# Changing a nanobody against ribosomal protein uL23

The surface covered by this nanobody lay on uL23, a protein of the archaeal large ribosomal subunit. It comprised a helix near the amino terminus, bearing a tryptophan among acidic residues, the strand that followed, and nearby helical segments from later in the chain.

Target sequence: MEVDRAWEVIENPHMTEQAMDMIDQENKLVLMVDLEADKNQVQDAIETLFDVTVEKVNTNITSSAKKKAFVRLSPSDDAMDLATELGMM

Starting nanobody: EVQLVESGGGLVQPGRSLTLSCAASGFTISDRKLGWYRQAPGKQRELVAAILLRKEFYADSVKGRFTISRDNAKNSIYLQMNSLRPEDTALYYCAAGGSPPKPDYWGQGTQVTVSS

The two are predicted to dock like this:
């Protein structure tokens, strides 16, 4: 995926206490993404922008009509390290 | 009543520097995706630089020459453009937030012309 397209898919991190717990407990980042992006586009965008391997993506649509993505990284990548590098911590 | 207002464009000689500014009003920039795009005549709009939290992204054509930054206290985004080349000539847009293909907000653009 091209960097400029990947940039268009990812909007912002979701920074609730529950989301932060998932980083440590499930190797998982929670992000807000383009409403029209599917799970494969979200995976490709994360791998392109952050140079990690994604194991699984789940999505849901919030009550405010935004898309929330739950991105589990492969065991070879540490979501806590990525979150620290991004400035989420 | 959200606004993004770009400034700092102009005519400069190759090899010189310019700083573009983008003042945001009606929202807080601190945790938003922010970017600079450009569009040359007859070309498609392209991403130049972007920032989300501490992560910065640069187009290959501007790496090492351009730097994106922000000042949360002034609610403003900047693009430092060094070693400018004629191919950097374009209308430069500030953009914030949103889902593609449309950011939540665009500025009106500021023209940068690099010519001898």
């Amino acid at each position: 995926m091209e960097v400029d397209r990947a940039w268009e898919v990812i909007e912002n991190p979701h920074m609730t206490e529950q989301a932060m717990d998932m980083i440590d407990q499930e190797n998982k980042l929670v992000l807000m993404v383009d409403l029209e992006a599917d799970k494969n586009q979200v995976q490709d965008a994360i791998e392109t922008l952050f140079d990690v391997t994604v194991e699984k993506v789940n999505t849901n649509i919030t009550s405010s009509a935004k898309k929330k993505a739950f991105v589990r990284l492969s065991p070879s990548d540490d979501a806590m390290d990525l979150a620290t590098e991004l400035g989420m911590m | 009543e959200v606004q993004l207002v770009e400034s700092g464009g102009g005519l400069v000689q190759p090899g010189r520097s310019l700083t573009l500014s983008c003042a945001a009003s009606g929202f807080t920039i601190s945790d938003r995706k922010l970017g600079w795009y450009r569009q040359a005549p007859g070309k498609q709009r392209e991403l130049v630089a972007a920032i989300l939290l501490r992560k910065e992204f640069y187009a290959d054509s501007v790496k090492g020459r351009f730097t994106i930054s922000r000042d949360n206290a002034k609610n403003s985004i900047y693009l430092q453009m060094n070693s400018l080349r004629p191919e950097d000539t374009a209308l430069y847009y500030c953009a914030a937030g949103g889902s593609p293909p449309k950011p939540d907000y665009w500025g009106q653009g500021t023209q940068v012309t690099v010519s001898s």

All structures and outcomes described here were computed from models of the interface rather than measured. Each candidate was made from the working design, meaning the best one found so far. Residues are numbered sequentially along each chain, not by an antibody scheme, and CDR1, CDR2 and CDR3 are the binder's variable loops.

## Leu34Met, Phe57Val and Pro100Gly

The first candidate altered all three loops. Binder Leu34 had no stable contact with the target, Phe57 lay against target Trp7, and Pro100 rested on target Glu8 and Asp34. Predicted affinity rose, and this became the working design.

The binder shifted, with Val57 meeting target Val3 as well as Trp7, and Pro101 taking over target Glu8 and Asp34. Binder Ser99 exchanged its hydrogen bonding to target Glu11 for a bond to Lys66. Gly100 only grazed the target, and Met34 stayed out of contact. The new seating may have fitted better, but no single change could be credited.

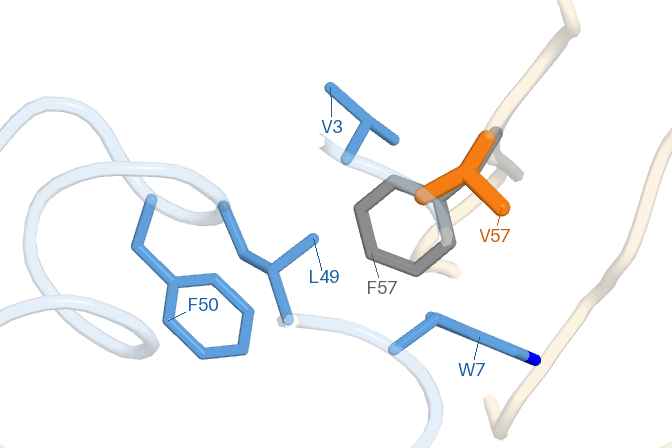
Phe57Val near target Val3, Trp7, Leu49 and Phe50, with the old side chain gray, the new one orange and target residues blue. Dashes in these pictures mark polar contacts in a single prediction; only those that persist from model to model count as bonds in the text.

## Arg54Ser, Ser99Thr and Gly100Thr

In CDR2, Arg54 hydrogen-bonded to the backbone of target Thr84 and Leu86 and lay across Leu86 and Gly87. In CDR3, Ser99 bonded to target Lys66, and Gly100 brushed target Glu11. The candidate ranked worse and was set aside.

Ser54 touched only target Leu86, while Thr99 met target Glu11 and Thr100 met target Trp7. These contacts apparently did not make up for the losses, which included that between binder Pro101 and target Asp34.

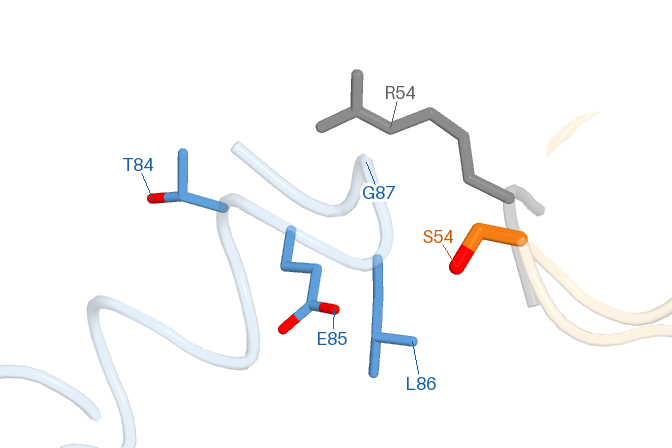
Arg54Ser beside target Thr84, Glu85, Leu86 and Gly87.

## Ala50Leu, Leu53Asn and Ser99Pro

Binder Ala50 sat against target Trp7, Leu53 covered target Pro13, and Ser99 bonded to target Lys66. Replacing all three was predicted to be very harmful.

The binder could no longer be placed reliably. Crowding of the tryptophan, loss of a nonpolar contact and a stiffened CDR3 were all plausible causes.

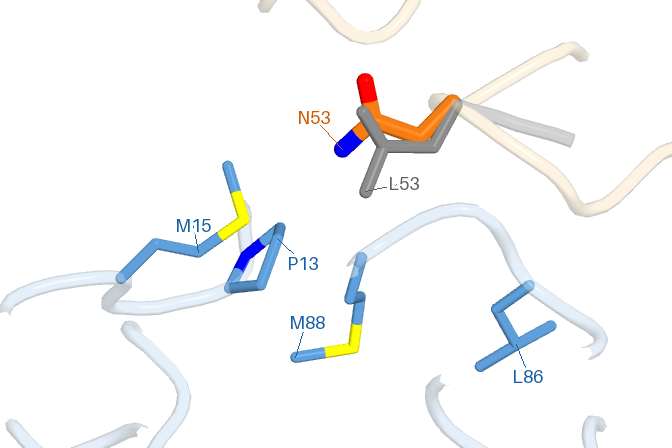
Leu53Asn laid onto the earlier design's pose, near target Pro13, Met15, Leu86 and Met88.

## Arg54Ser

This candidate isolated the change at binder Arg54, which spanned target Thr84, Leu86 and Gly87. Predicted affinity fell sharply.

Serine kept the main-chain hydrogen bond to target Leu86 and added a bond to the backbone of Glu85, but lost Thr84 and Gly87. It was probably too small to cover this patch. Its earlier threonine companions seemed to have softened the penalty.

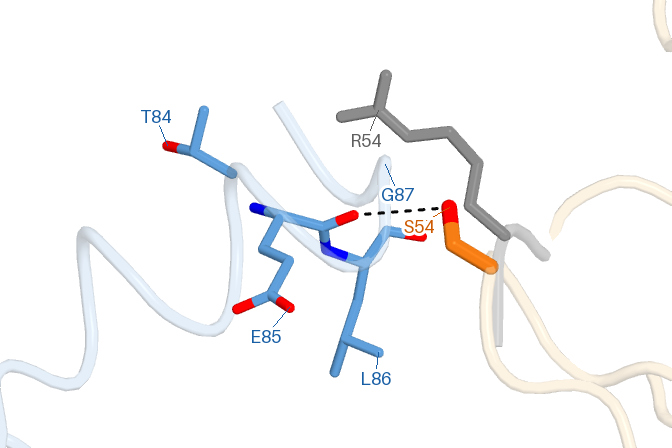
Arg54Ser with the target segment from Thr84 to Gly87.

## Gly100Ala

A methyl group was added at Gly100, the CDR3 residue that skimmed target Glu11. The change was expected to reduce affinity.

Alanine engaged that glutamate no more closely, and binder Lys33, Lys55 and Pro101 lost their packing against target Glu11, Leu49 and Glu8, respectively. Glycine may have allowed a loop shape that seated these other residues better.

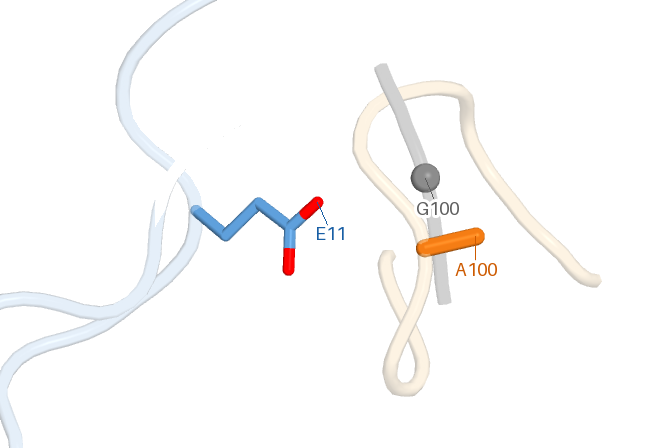
Gly100Ala next to target Glu11.

## Lys33Asp

In CDR1, Lys33 hydrogen-bonded to the backbone of target Trp7 and Ile10 and lay against Trp7 and Glu11. With aspartate there, the candidate ranked far worse.

No dependable binding arrangement emerged. Lysine can reach backbone carbonyls and donate hydrogen bonds to them. The short, negative aspartate cannot donate such bonds, and the acidic surroundings probably repelled it.

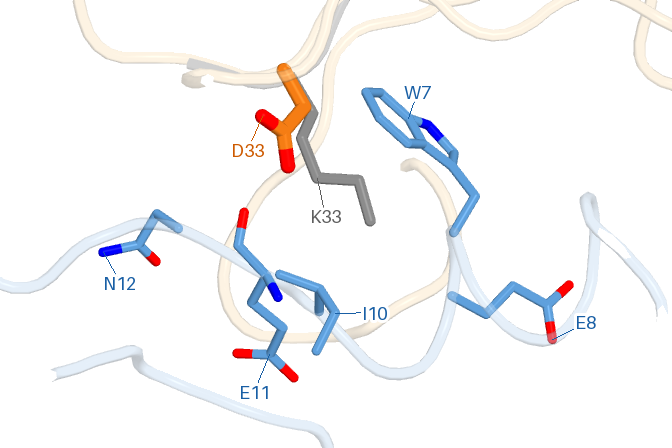
Lys33Asp superimposed on the earlier design's pose, with target Trp7, Glu8, Ile10, Glu11 and Asn12.

## Gly100Thr

Binder Gly100, with its glancing contact to target Glu11, was next replaced by threonine alone. Predicted affinity fell.

Threonine made the same faint contact, so the interface offered no explanation. Together with the alanine result, this suggested that the loop benefited from glycine's backbone freedom.

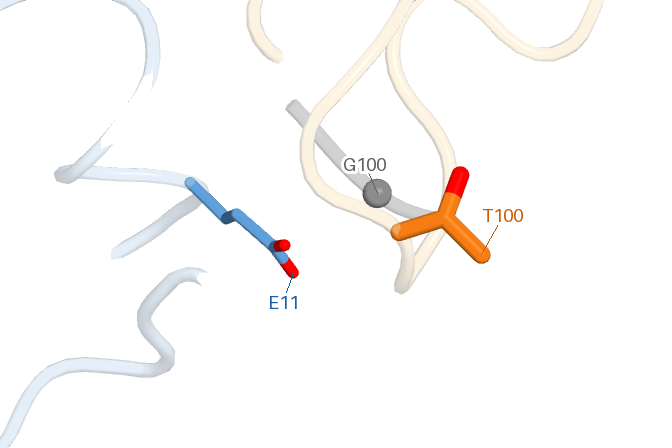
Gly100Thr next to target Glu11.

## Ile51Leu, Arg54Lys and Pro101Phe

Binder Ile51 scarcely reached target Trp7, Arg54 held the target segment around Leu86, and Pro101 rested on target Glu8 and Asp34. The combination was predicted to be harmful.

Phe101 lay against target Leu86 and formed a main-chain hydrogen bond with Glu11. Lys54 merely grazed target Glu85, Leu51 had no lasting contact, and binder Val57 left target Val3. The interface seemed to have rearranged at the expense of CDR2, although the responsible change was not isolated.

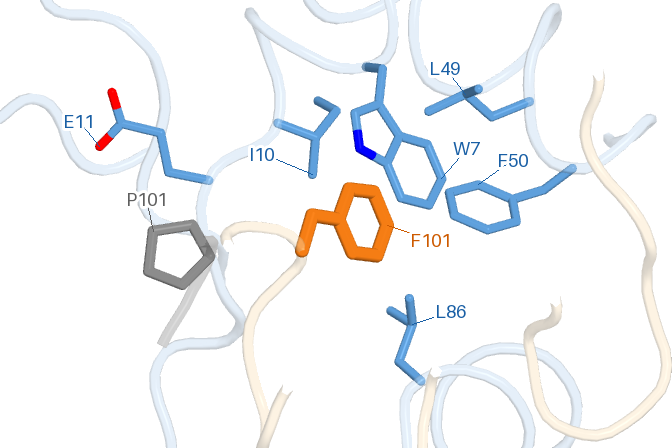
Pro101Phe with the old binder laid onto the new pose, among target residues including Trp7, Glu11 and Leu86.

## Arg54Leu

Leucine replaced binder Arg54, removing the charged group that bonded to the backbone of target Thr84. The candidate ranked better and became the working design.

Leu54 kept the main-chain bond to target Leu86 and the contact with Gly87, while binder Lys55 gained a salt bridge to target Glu85. The bond to Thr84 was therefore dispensable. Covering target Gly87 may have mattered more, since arginine and leucine did so, whereas the serine and lysine candidates did not.

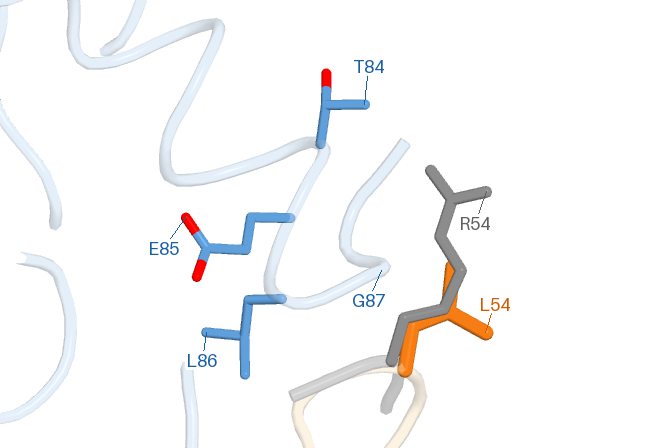
Arg54Leu beside target Thr84, Glu85, Leu86 and Gly87.

## Arg32Lys

Arg32 in CDR1 had no persistent target contact, and lysine preserved its charge. Predicted affinity dropped steeply.

Lys32 also stayed off the target. Elsewhere, binder Lys102 lost a salt bridge to target Glu8, although Leu53 reached target Leu86 and the Gly100 backbone bonded to target Glu11. An indirect effect on the loops was possible, but these mixed differences did not explain so large a fall.

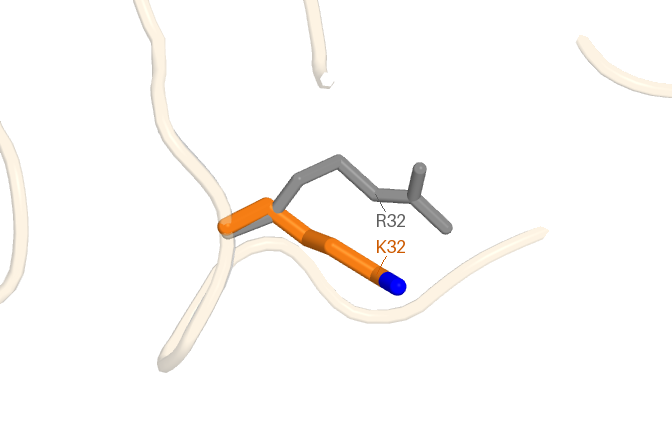
Arg32Lys, with no target residue close enough to be drawn.

## Lys33Glu, Leu53Ile and Val57Gln

Binder Lys33 bonded to the target backbone at Trp7 and Ile10, Leu53 covered target Pro13, and Val57 touched target Val3 and Trp7. This candidate ranked far below the working design.

Its position on the target was uncertain. The charge reversal echoed Lys33Asp and might have been sufficient, but the other changes could not be judged separately.

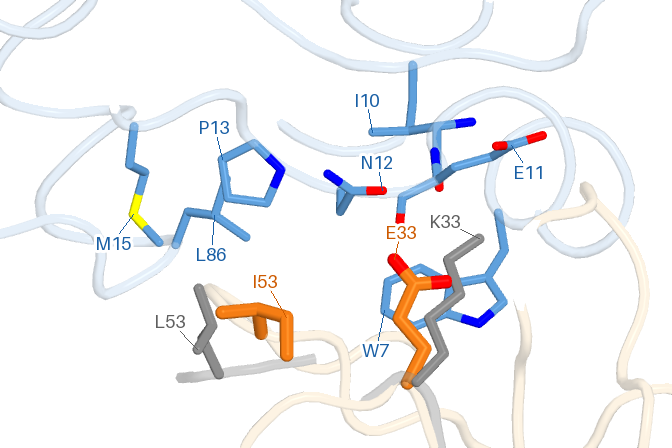
Lys33Glu and Leu53Ile laid onto the earlier design's pose, near target residues including Trp7, Ile10, Glu11 and Pro13.

## Ile29Val

Ile29, a CDR1 residue without a stable target contact, was shortened by one carbon. The change was expected to reduce affinity greatly.

Valine likewise made no lasting contact, leaving the result unexplained. Isoleucine may have supported the loop from within.

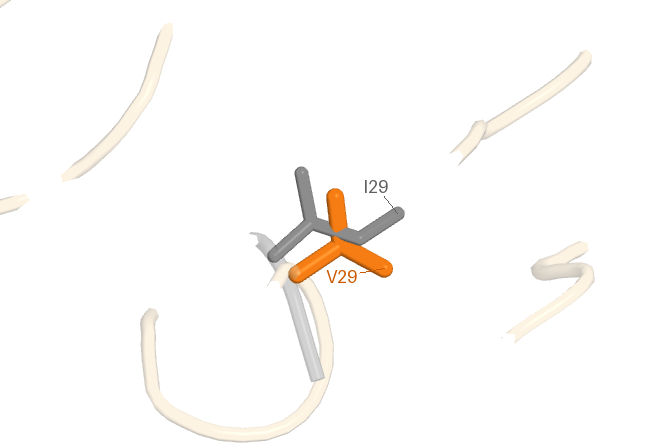
Ile29Val, with no target residue near enough to show.

## Lys33Val, Lys55Val and Tyr58Ile

Binder Lys33 held the target backbone at Trp7 and Ile10. Lys55 bonded to the backbone of target Leu49, lay along Phe50 and Leu86, and paired with Glu85, while binder Tyr58 brushed target Val3. Predicted affinity fell heavily when all three were replaced.

The model gave no trustworthy placement. A likely contributor was that valine has neither the reach nor the amino group of the two lysines.

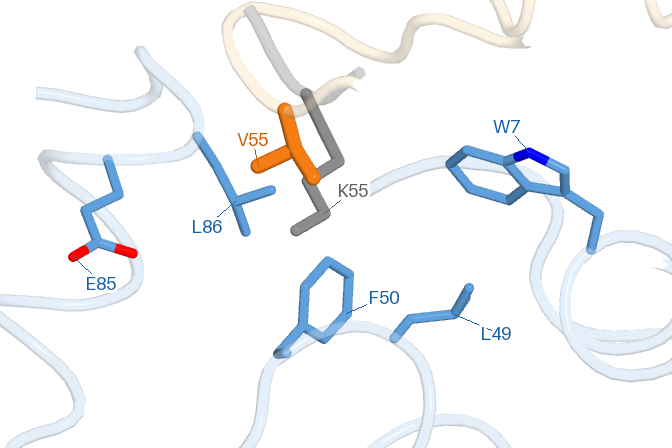
Lys55Val among target Trp7, Leu49, Phe50, Glu85 and Leu86.

## Val57Ser

Serine was substituted for Val57, the CDR2 residue resting on target Val3 and Trp7. This was predicted to be severely harmful.

No convincing complex was obtained. A small hydroxyl side chain was probably a poor partner for these nonpolar residues, a reading also consistent with the glutamine candidate.

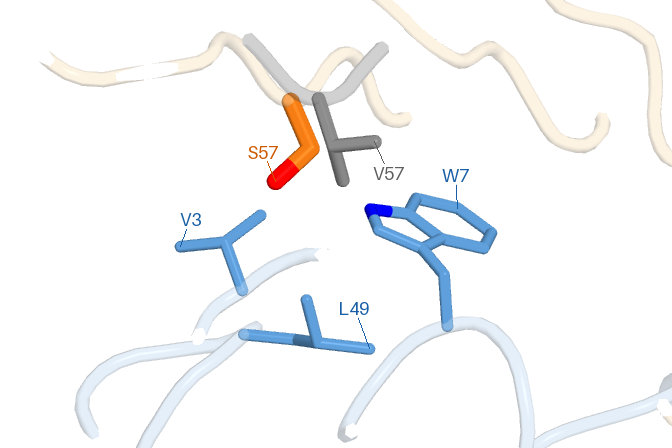
Val57Ser near target Val3, Trp7 and Leu49.

## Gly98Leu

Gly98 in CDR3, which did not consistently touch the target, received a leucine side chain. The change was expected to enhance affinity and was carried into the working design.

Leu98 made no steady contact itself. Binder Pro101, however, now reached target Glu11, and Lys102 lay against target Glu8 in place of its salt bridge. Leucine may have reshaped or steadied the loop.

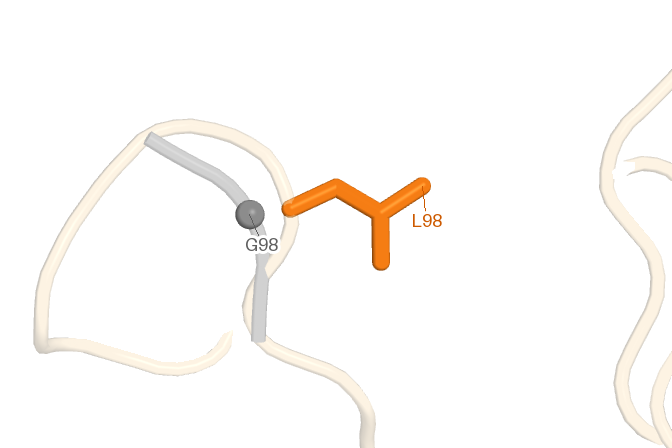
Gly98Leu, with no target residue within drawing range.

## Ile29Val, Asp31Gly and Lys55Phe

Binder Ile29 and Asp31 lay outside the interface, whereas Lys55 bonded to target Leu49 and Glu85 and touched Phe50 and Leu86. The candidate ranked worse.

Phe55 nestled among target Trp7, Leu49, Phe50 and Leu86 but gave up the hydrogen bond and salt bridge. That trade may have been unfavorable, although Ile29Val, already predicted to be harmful alone, could also have been responsible.

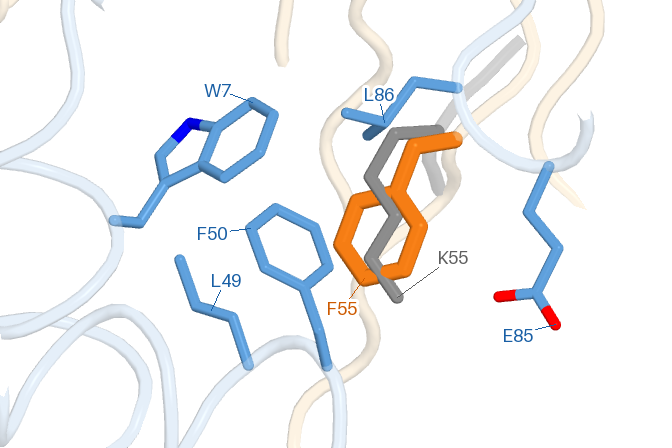
Lys55Phe among target Trp7, Leu49, Phe50, Glu85 and Leu86.

## Arg32Lys with Leu98 present

Binder Arg32, still without a stable target contact, was again changed to lysine. Predicted affinity was essentially unchanged, and the working design kept arginine.

Lys32 remained out of contact. The Lys102 salt bridge lost in the earlier attempt was already absent, which hinted that the effect of this change depended on the arrangement of CDR3.

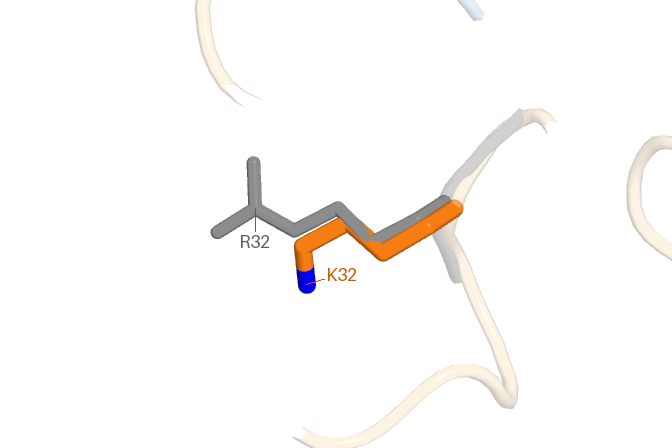
Arg32Lys, with no target residue near enough to appear.

## The resulting design

The best design was the Gly98Leu candidate, which also carried Leu34Met, Arg54Leu, Phe57Val and Pro100Gly. It ranked far better than the starting nanobody, and its interface was predicted with confidence.

Final sequence: EVQLVESGGGLVQPGRSLTLSCAASGFTISDRKMGWYRQAPGKQRELVAAILLLKEVYADSVKGRFTISRDNAKNSIYLQMNSLRPEDTALYYCAAGLSGPKPDYWGQGTQVTVSS

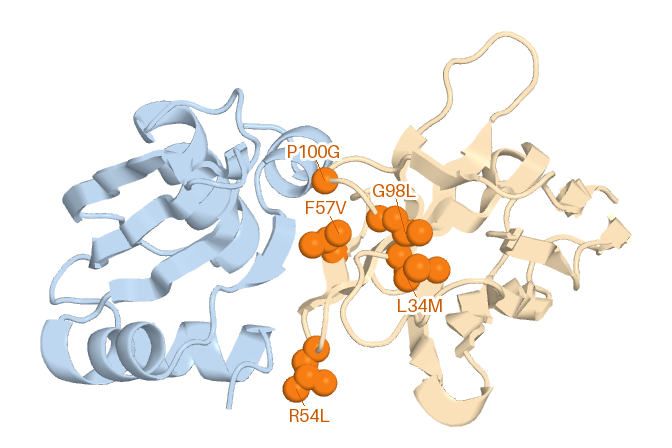
The whole final complex, with the target pale blue, the binder pale orange and side chains that differ from the start as orange spheres.

## What the predictions favored

The predictions favored a binder that surrounded target Trp7 with the nonpolar side chains of Ala50, Leu52 and Val57, while Lys33 reached the adjacent target backbone. Binder Leu53 covered target Pro13, and position 54 did best with a leucine lying against target Gly87. Binder Lys55 combined nonpolar contact with bonds to target Leu49 and Glu85, although it was never changed alone. In CDR3, leucine at 98 and glycine at 100 were preferred, probably for positioning Pro101 and Lys102 on the target's acidic patch.

The binder changes to avoid were a negative charge at 33, serine at 54 or 57, a side chain at 100 and shortening of Ile29. Even conservative changes away from the interface could lower predicted affinity, so the models favored preserving the support of the loops as well as their contacts.